# Fitting a helical minibinder to a bacterial TGS domain

This site on a bacterial TGS domain-containing protein posed a problem of mixed chemistry. Nonpolar and aromatic side chains lay beside exposed strand backbone and acidic loops, so a binder had to cover a greasy surface while accommodating polar groups that would otherwise bond to water.

Target sequence: MIKAIYSLLNLETFITAGEMEVKAWTYRKGWKAPQCAGVIHTDFEKGFIRAEVIKYEDYIKYGSEAAVREAGKLGVEGKEYVVQDGDIMHFRFNV

Starting binder sequence: DHERREIVRVLSRAARRLEGMPRVRGSRRGRRLIRATRSLASAIARGASAEELIGAAREVLRRAERAKGVDKVVQIELAHMAIRLLRLAQ

Predicted structure:
């Protein structure tokens, strides 16, 4: 009971935004990029190479991934990156 | 409170943006997303039961994630808001 309540309080969201769909993914606060990739598929944690990260506020401000990139606000992050709530993520993996 | 009013503002703004897009307004998917978004905003503003809020938020999330031809910013805003509400309601 107490552990379950504590876990719910520590849940956050990252977003993947592809051509065909947008998905919101629940992850635990403090998790790093490989762990978050593992939410999508268990194999993606082991195969993690890098993450492209757009901050939620920057996506809303600039209106598209292309505009975010042009503004220099697209981040490239490694396996130590601590994912933040609302991050728009593209993961690169070895499959 | 302040958080509730802000959520209603975000949802209402998203609905108005979608209603202003002829392709969205004229499509079944677009109309369903608009209706779901406005229903969630109304439920929050009325202080509806947790059960009604959960159901409305799930519908927005489902519709936003698969709303092809809709502005990506609006899809992201709606999906992010909906999943946050689901966490809070549970």
């Amino acid at each position: 009971m107490i552990k379950a309540i504590y876990s719910l309080l520590n849940l956050e969201t990252f977003i993947t935004a592809g051509e065909m769909e947008v998905k919101a993914w629940t992850y635990r606060k403090g998790w790093k990029a490989p762990q978050c990739a593992g939410v999508i598929h268990t194999d993606f944690e082991k195969g993690f190479i890098r993450a492209e990260v757009i901050k939620y506020e920057d996506y809303i401000k600039y209106g598209s991934e292309a505009a975010v990139r042009e503004a220099g606000k697209l981040g490239v992050e490694g396996k130590e990156y601590v994912v933040q709530d609302g991050d728009i993520m593209h993961f690169r993996f070895n499959v | 409170d302040h958080e509730r009013r802000e959520i209603v503002r975000v949802l209402s703004r998203a609905a108005r943006r979608l209603e202003g897009m002829p392709r969205v307004r004229g499509s079944r998917r677009g109309r369903r997303l608009i209706r779901a978004t406005r229903s969630l905003a109304s439920a929050i503003a009325r202080g509806a039961s947790a059960e009604e809020l959960i159901g409305a938020a799930r519908e927005v999330l489902r519709r936003a994630e698969r709303a092809k031809g809709v502005d990506k910013v609006v899809q992201i805003e709606l999906a992010h808001m909906a999943i946050r509400l689901l966490r809070l309601a549970q």

All structures and binding effects here were computed, and only experiments could confirm them.

In the starting model, binder helix 4 met the target strand from V22 to A24. Binder helix 5 ran across target I15, Y56, Y59 and I60 toward target T13 and D85. Each candidate was made from, and compared with, the best design so far, called the parent. Residues below belong to the binder unless marked as the target's.

## Helix 5 and the loop before it

The first candidate changed R to E at position 66 and H to D at position 80, and the predicted effect was strongly negative. R66 had only grazed target E21, whereas H80 had rested on target T13, I15 and Y56 and hydrogen-bonded to target D85. No reliable pose emerged. Repulsion between the new aspartate and target D85 was a plausible cause, though neither substitution was tested alone.

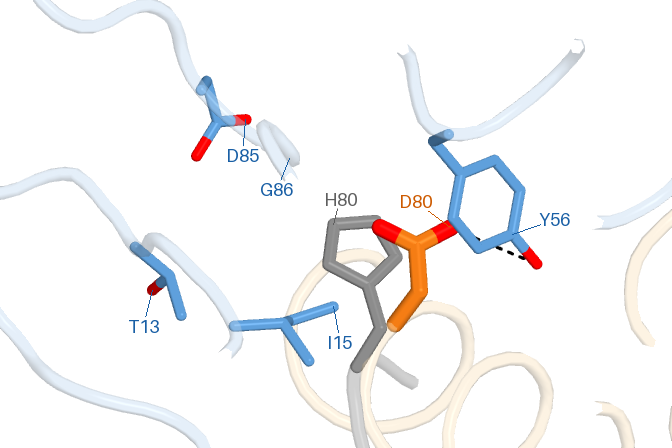
H to D at position 80 near target T13, I15, Y56 and D85, with the old side chain gray, the new one orange and target residues blue. These views use one predicted model apiece and draw its polar contacts as dashes; a bond that most other predictions lack is treated as absent in the text.

Changing K to H at position 68 and I to Y at position 83 had a negative predicted effect. The loop residue K68 had lain against target M20, and I83 on helix 5 against target T13 and A24. Tyrosine may have been too bulky for that strand surface, but the new pose was too uncertain to tell.

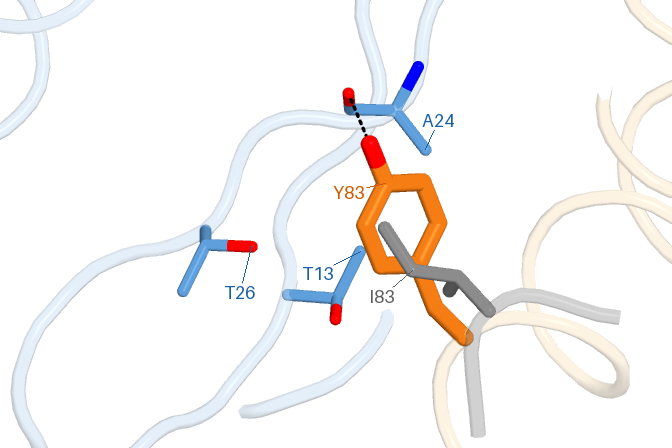
I to Y at position 83, beside target T13, A24 and T26.

With V to Y at position 73 and R to T at position 87, the predicted effect was large and negative. V73 had nestled against target Y59, I60 and G63, while R87 had touched target L11 and E12 and hydrogen-bonded to target T13. The binder could not be placed confidently, perhaps because one end of helix 5 gained bulk while the other lost reach.

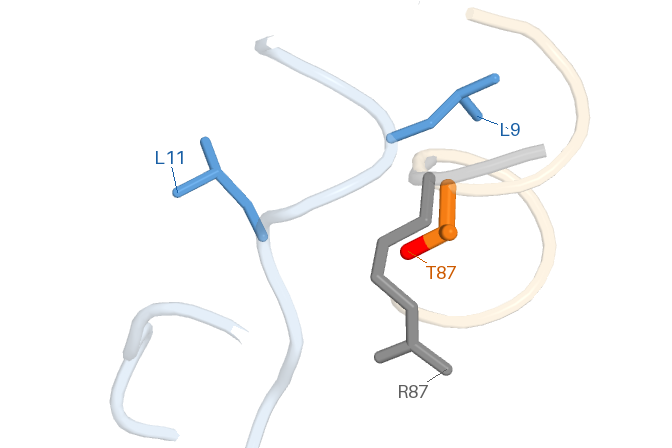
R to T at position 87 near target L9 and L11, with the old binder laid onto the new pose.

The next candidate changed V to E at position 8 and K to T at position 72, and the predicted effect was positive. Position 8, in helix 1, had no lasting target contact in either form. K72 had hydrogen-bonded to the backbone of target G18 and leaned on target Y59, whereas threonine only brushed target A17, V22 and Y59. Elsewhere, E65 lost its backbone bond to target V22, and H80 lost its contacts with target T13 and D85. These losses did not explain the gain. Both substitutions were carried forward.

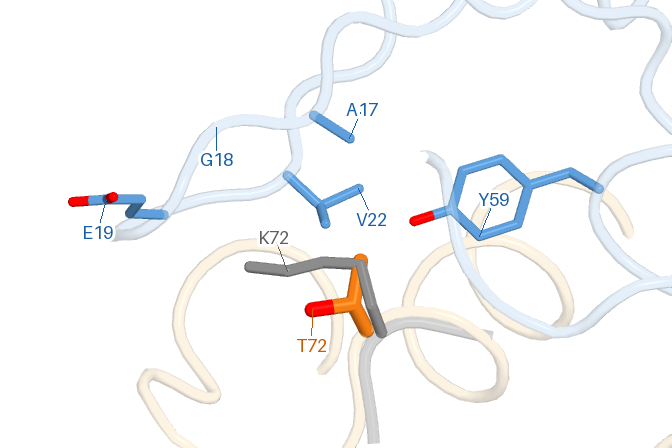
K to T at position 72, among target A17, G18, V22 and Y59.

## Along the target helix and neighboring strands

Substituting L to Y at position 61 and E to D at position 77 gave a strongly negative predicted effect. On helix 4, L61 had scarcely reached target A24, while tyrosine packed against it and bonded to its backbone. On helix 5, position 77 traded packing on target I60 for a hydrogen bond to target Y56. E65 regained its backbone bond to target V22, but lost its bond to target A24 and approached the like charge of target E21. The new bonds may have come at the expense of that neighbor.

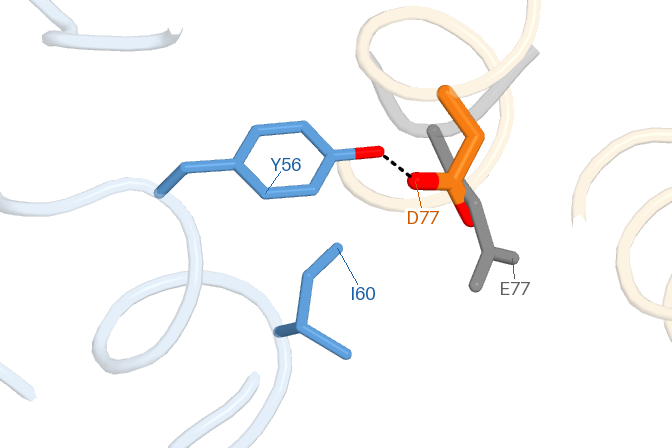
E to D at position 77, beside target Y56 and I60.

For E to W at position 77 with R to K at position 87, the predicted effect was strongly negative. In the parent, E77 lay on target I60, and R87 made both a hydrogen bond to target T13 and a salt bridge to target D85. Lysine kept the charge but lacked arginine's broad bonding group, which may have mattered. Without a dependable pose, the tryptophan was equally suspect.

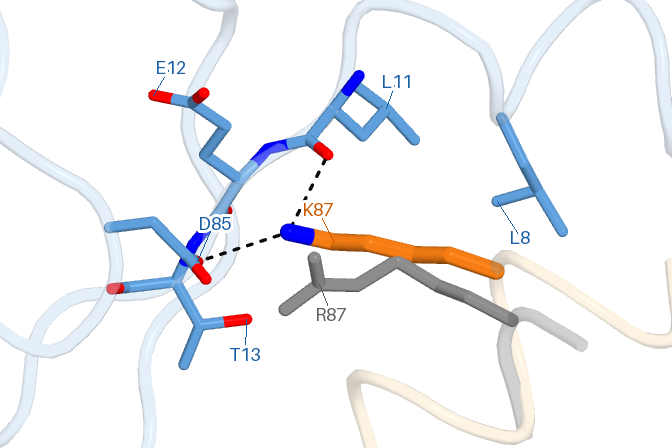
R to K at position 87, near target L11, E12, T13 and D85.

## The two ends of helix 5

A candidate with T to K at position 72 and Q to V at position 90 had a large negative predicted effect. Lysine recovered its bond to the backbone of target G18 and packed against target A17 and V22. The terminal residue exchanged a faint contact with target L8 for packing on target K3. The added contacts did not account for the decline.

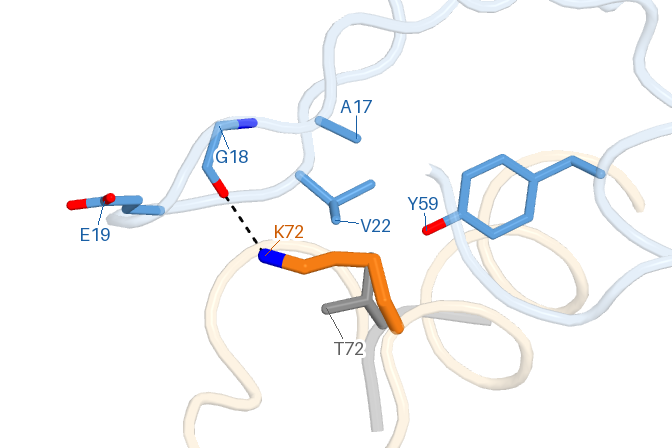
T to K at position 72, beside target A17, G18 and V22.

Pairing T to I at position 72 with Q to V at position 90 gave a negative predicted effect. Isoleucine settled on target V22, which threonine had only brushed, and V90 had no persistent partner. Because this candidate differed from the previous one only at position 72, isoleucine was better tolerated there than lysine. One possible reason was the cost of partly burying a charge.

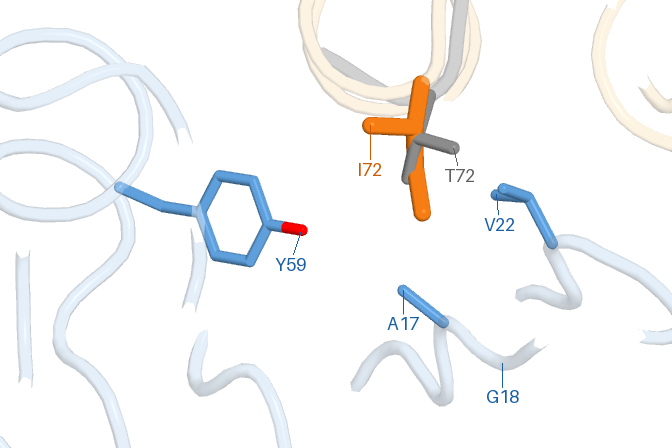
T to I at position 72, near target A17, V22 and Y59.

Changing V to I at position 73 and R to N at position 87 made the predicted effect strongly negative. Isoleucine kept target Y59 and G63 but lost target I60. Asparagine touched target L11, without arginine's bonds to target T13 and D85. H80 regained contact with both of those residues, apparently too little compensation, and I76 slipped away from target I88.

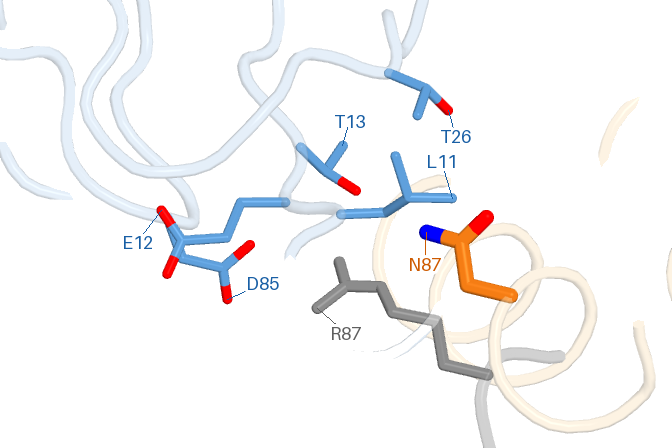
R to N at position 87, among target L11, T13 and D85.

The combination of R to V at position 87 and Q to M at position 90 had a negative predicted effect. Methionine packed against target L8, which glutamine had barely reached, and H80 bonded to target D85. Valine only skimmed target L8, however, and losing arginine's polar bonds probably outweighed those gains.

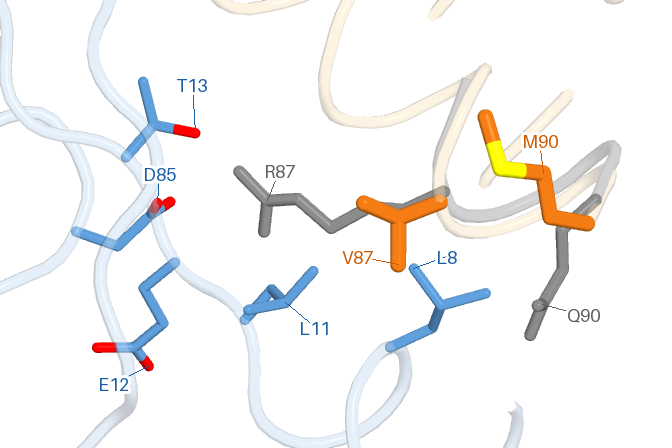
R to V at position 87 and Q to M at position 90, near target L8, T13 and D85.

## The nonpolar center and its surroundings

With E to I at position 65 and E to D at position 77, the predicted effect was strongly negative. E65 had lain along target V22 and K23 and bonded to the backbone of target A24, something an isoleucine side chain could not do. The shorter residue at position 77 may also have fitted target I60 less well, but no trustworthy pose was available to check.

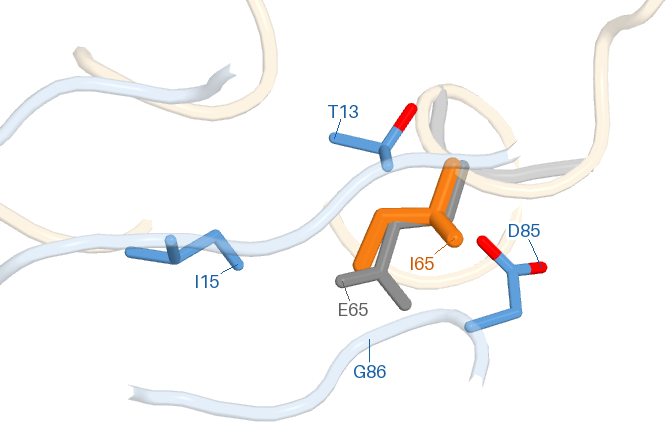
E to I at position 65 near target T13, I15, D85 and G86, with the old binder laid onto the new pose.

Another candidate changed Q to F at position 75 and I to L at position 76, with a large negative predicted effect. Q75 had rested on target V22, and I76 had sat centrally among target I15, A17, V22, Y56, Y59 and I88. The pose became uncertain. Leucine's different branching may have spoiled a close fit, although the phenylalanine could also have been responsible.

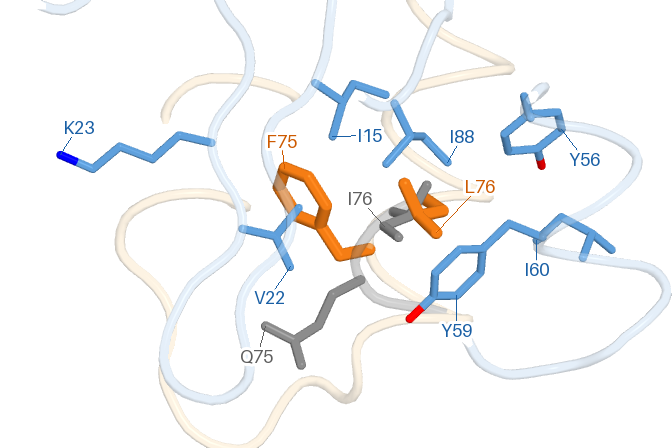
Q to F at position 75 and I to L at position 76, among target I15, V22, Y56, Y59 and I88.

For G to R at position 20 together with G to Y at position 69, the predicted effect was positive. Neither position 20 in helix 1 nor position 69 in the loop held a steady target contact before or after, and I76 lost touch with target A17. The contacts offered no explanation, though replacing flexible glycines might have steadied the binder's fold. This candidate became the parent.

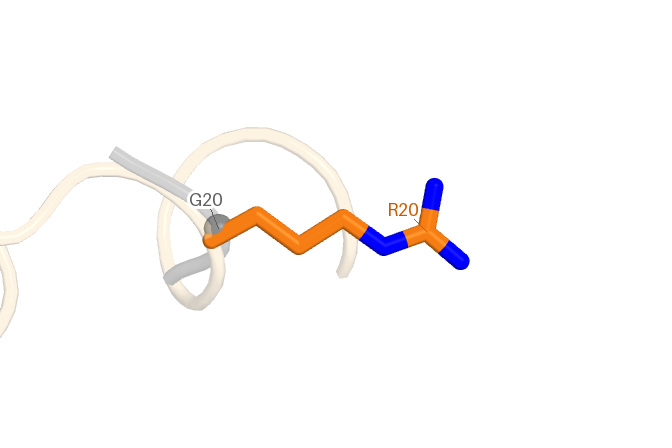
G to R at position 20, with no target residue close enough to be drawn.

Substituting I to E at position 76 and R to L at position 87 produced a strongly negative predicted effect. The first put a charge where isoleucine had faced the target's nonpolar cluster, and the second removed the group that bonded to target T13 and D85. Either mismatch could have explained why no convincing pose remained.

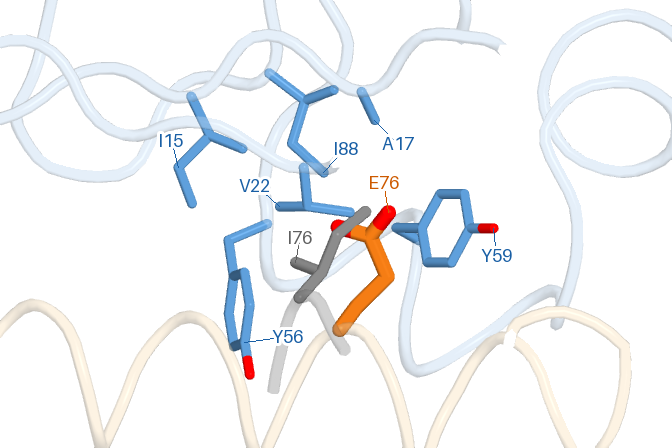
I to E at position 76, among target I15, V22, Y56, Y59 and I88.

## The target's D85 loop, strand edge and helix

The candidate carrying V to W at position 73 and H to F at position 80 had a negative predicted effect. H80 had packed only against target Y56 in this parent, and phenylalanine extended that contact to target I15, D85 and G86. Tryptophan, however, lost valine's contact with target I60, and I83 lost target A24. A poor fit at position 73 may have masked any benefit from the new ring at position 80.

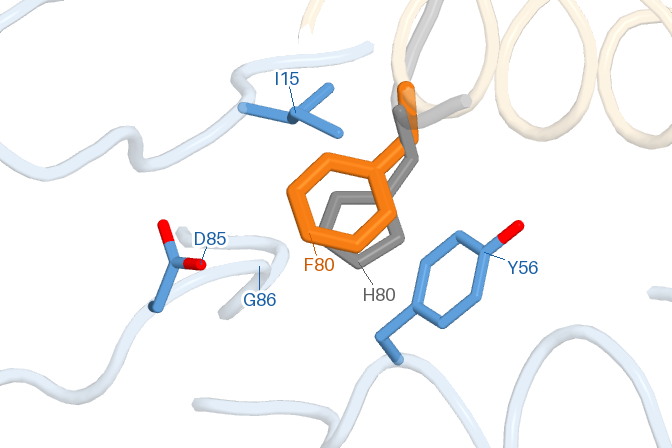
H to F at position 80, beside target I15, Y56, D85 and G86.

Changing E to Q at position 65 and H to Y at position 80 gave a positive predicted effect. Glutamine kept glutamate's contacts with target V22, K23 and A24, and the backbone-to-backbone bond with target V22 returned. Tyrosine covered the same residues as phenylalanine had and also hydrogen-bonded to target D85. Removing a negative charge near target E21 and supplying a hydroxyl to target D85 could each have helped. Both substitutions passed into the parent.

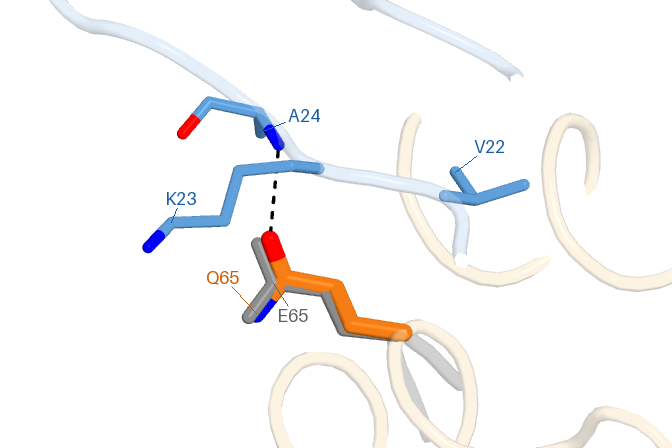
E to Q at position 65, along target V22, K23 and A24.

With Q to F at position 65 and K to Y at position 68, the predicted effect was large and negative. Phenylalanine covered target V22, K23 and A24 but made neither hydrogen bond to their backbone, and tyrosine kept only a trace of lysine's contact with target M20. Covering the strand edge seemed a poor replacement for bonding to it.

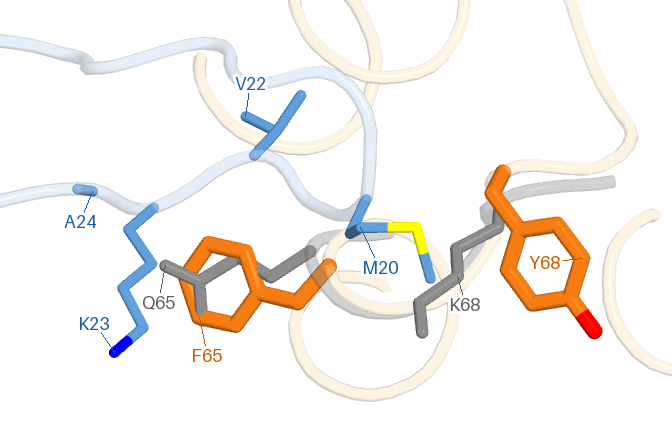
Q to F at position 65 and K to Y at position 68, beside target M20, V22, K23 and A24.

Combining V to D at position 73 with E to D at position 77 had a strongly negative predicted effect. D73 lost target I60, although D77 still touched it and bonded to target Y56. Farther away, Q65 separated from target V22 and K68 from target M20. Short, charged side chains against the largely nonpolar target helix may have shifted the whole binder.

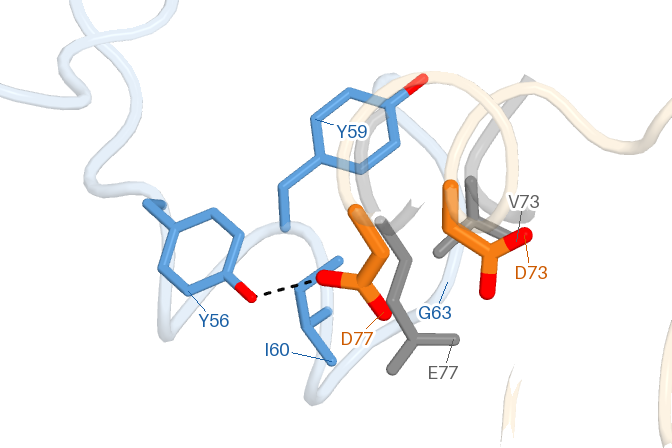
V to D at position 73 and E to D at position 77, facing target Y56, Y59, I60 and G63.

For Q to I at position 65 with E to R at position 77, the predicted effect was strongly negative. Arginine preserved the packing on target I60. Isoleucine only grazed target V22 and lost the bonds to the strand, while K68 left target M20. The contacts pointed toward position 65, although the charge reversal could have contributed.

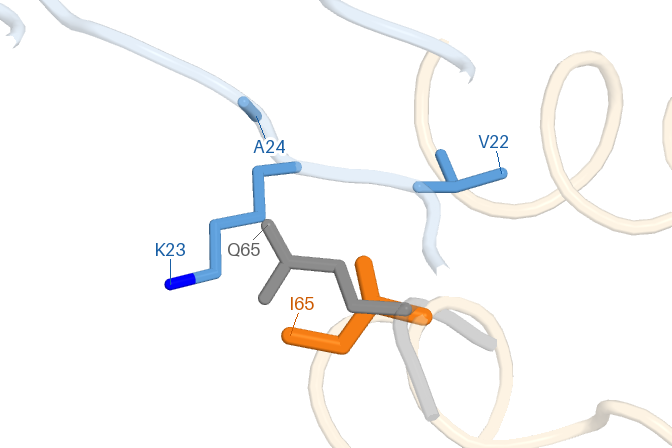
Q to I at position 65, near target V22, K23 and A24.

## The whole interface

The best design carried V to E at position 8, G to R at position 20, E to Q at position 65, G to Y at position 69, K to T at position 72 and H to Y at position 80. Relative to the start, their combined predicted effect was strongly positive, and the interface was modelled with confidence.

Best binder sequence: DHERREIERVLSRAARRLERMPRVRGSRRGRRLIRATRSLASAIARGASAEELIGAAREVLRRAQRAKYVDTVVQIELAYMAIRLLRLAQ

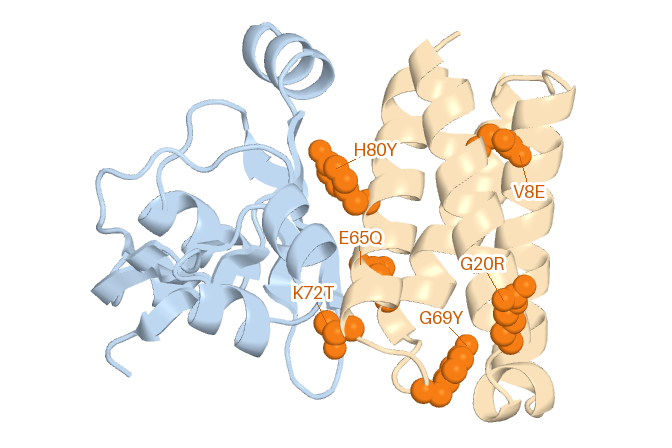
The whole final complex, with the target pale blue, the binder pale orange and side chains that differ from the start as orange spheres.

The predictions favored a compact nonpolar center, with I76 among target I15, V22, Y56, Y59 and I88, flanked by V73 on the target helix and I83 on target T13. Around it they favored polar groups with specific partners: a neutral amide at position 65 for the strand backbone, a tyrosine at position 80 that both packed and bonded to target D85, and an arginine at position 87 long enough to pair with the same aspartate. K68, Q75 and E77 supplied supporting packing, and a small threonine suited position 72.

Because substitutions came in pairs, most individual preferences remained inferences. With that limit, the predictions argued against acidic residues at positions 73, 76 and 80, extra bulk at positions 73 and 83, lysine at position 72, aspartate at position 77, nonpolar side chains at position 65 and the loss of arginine at position 87.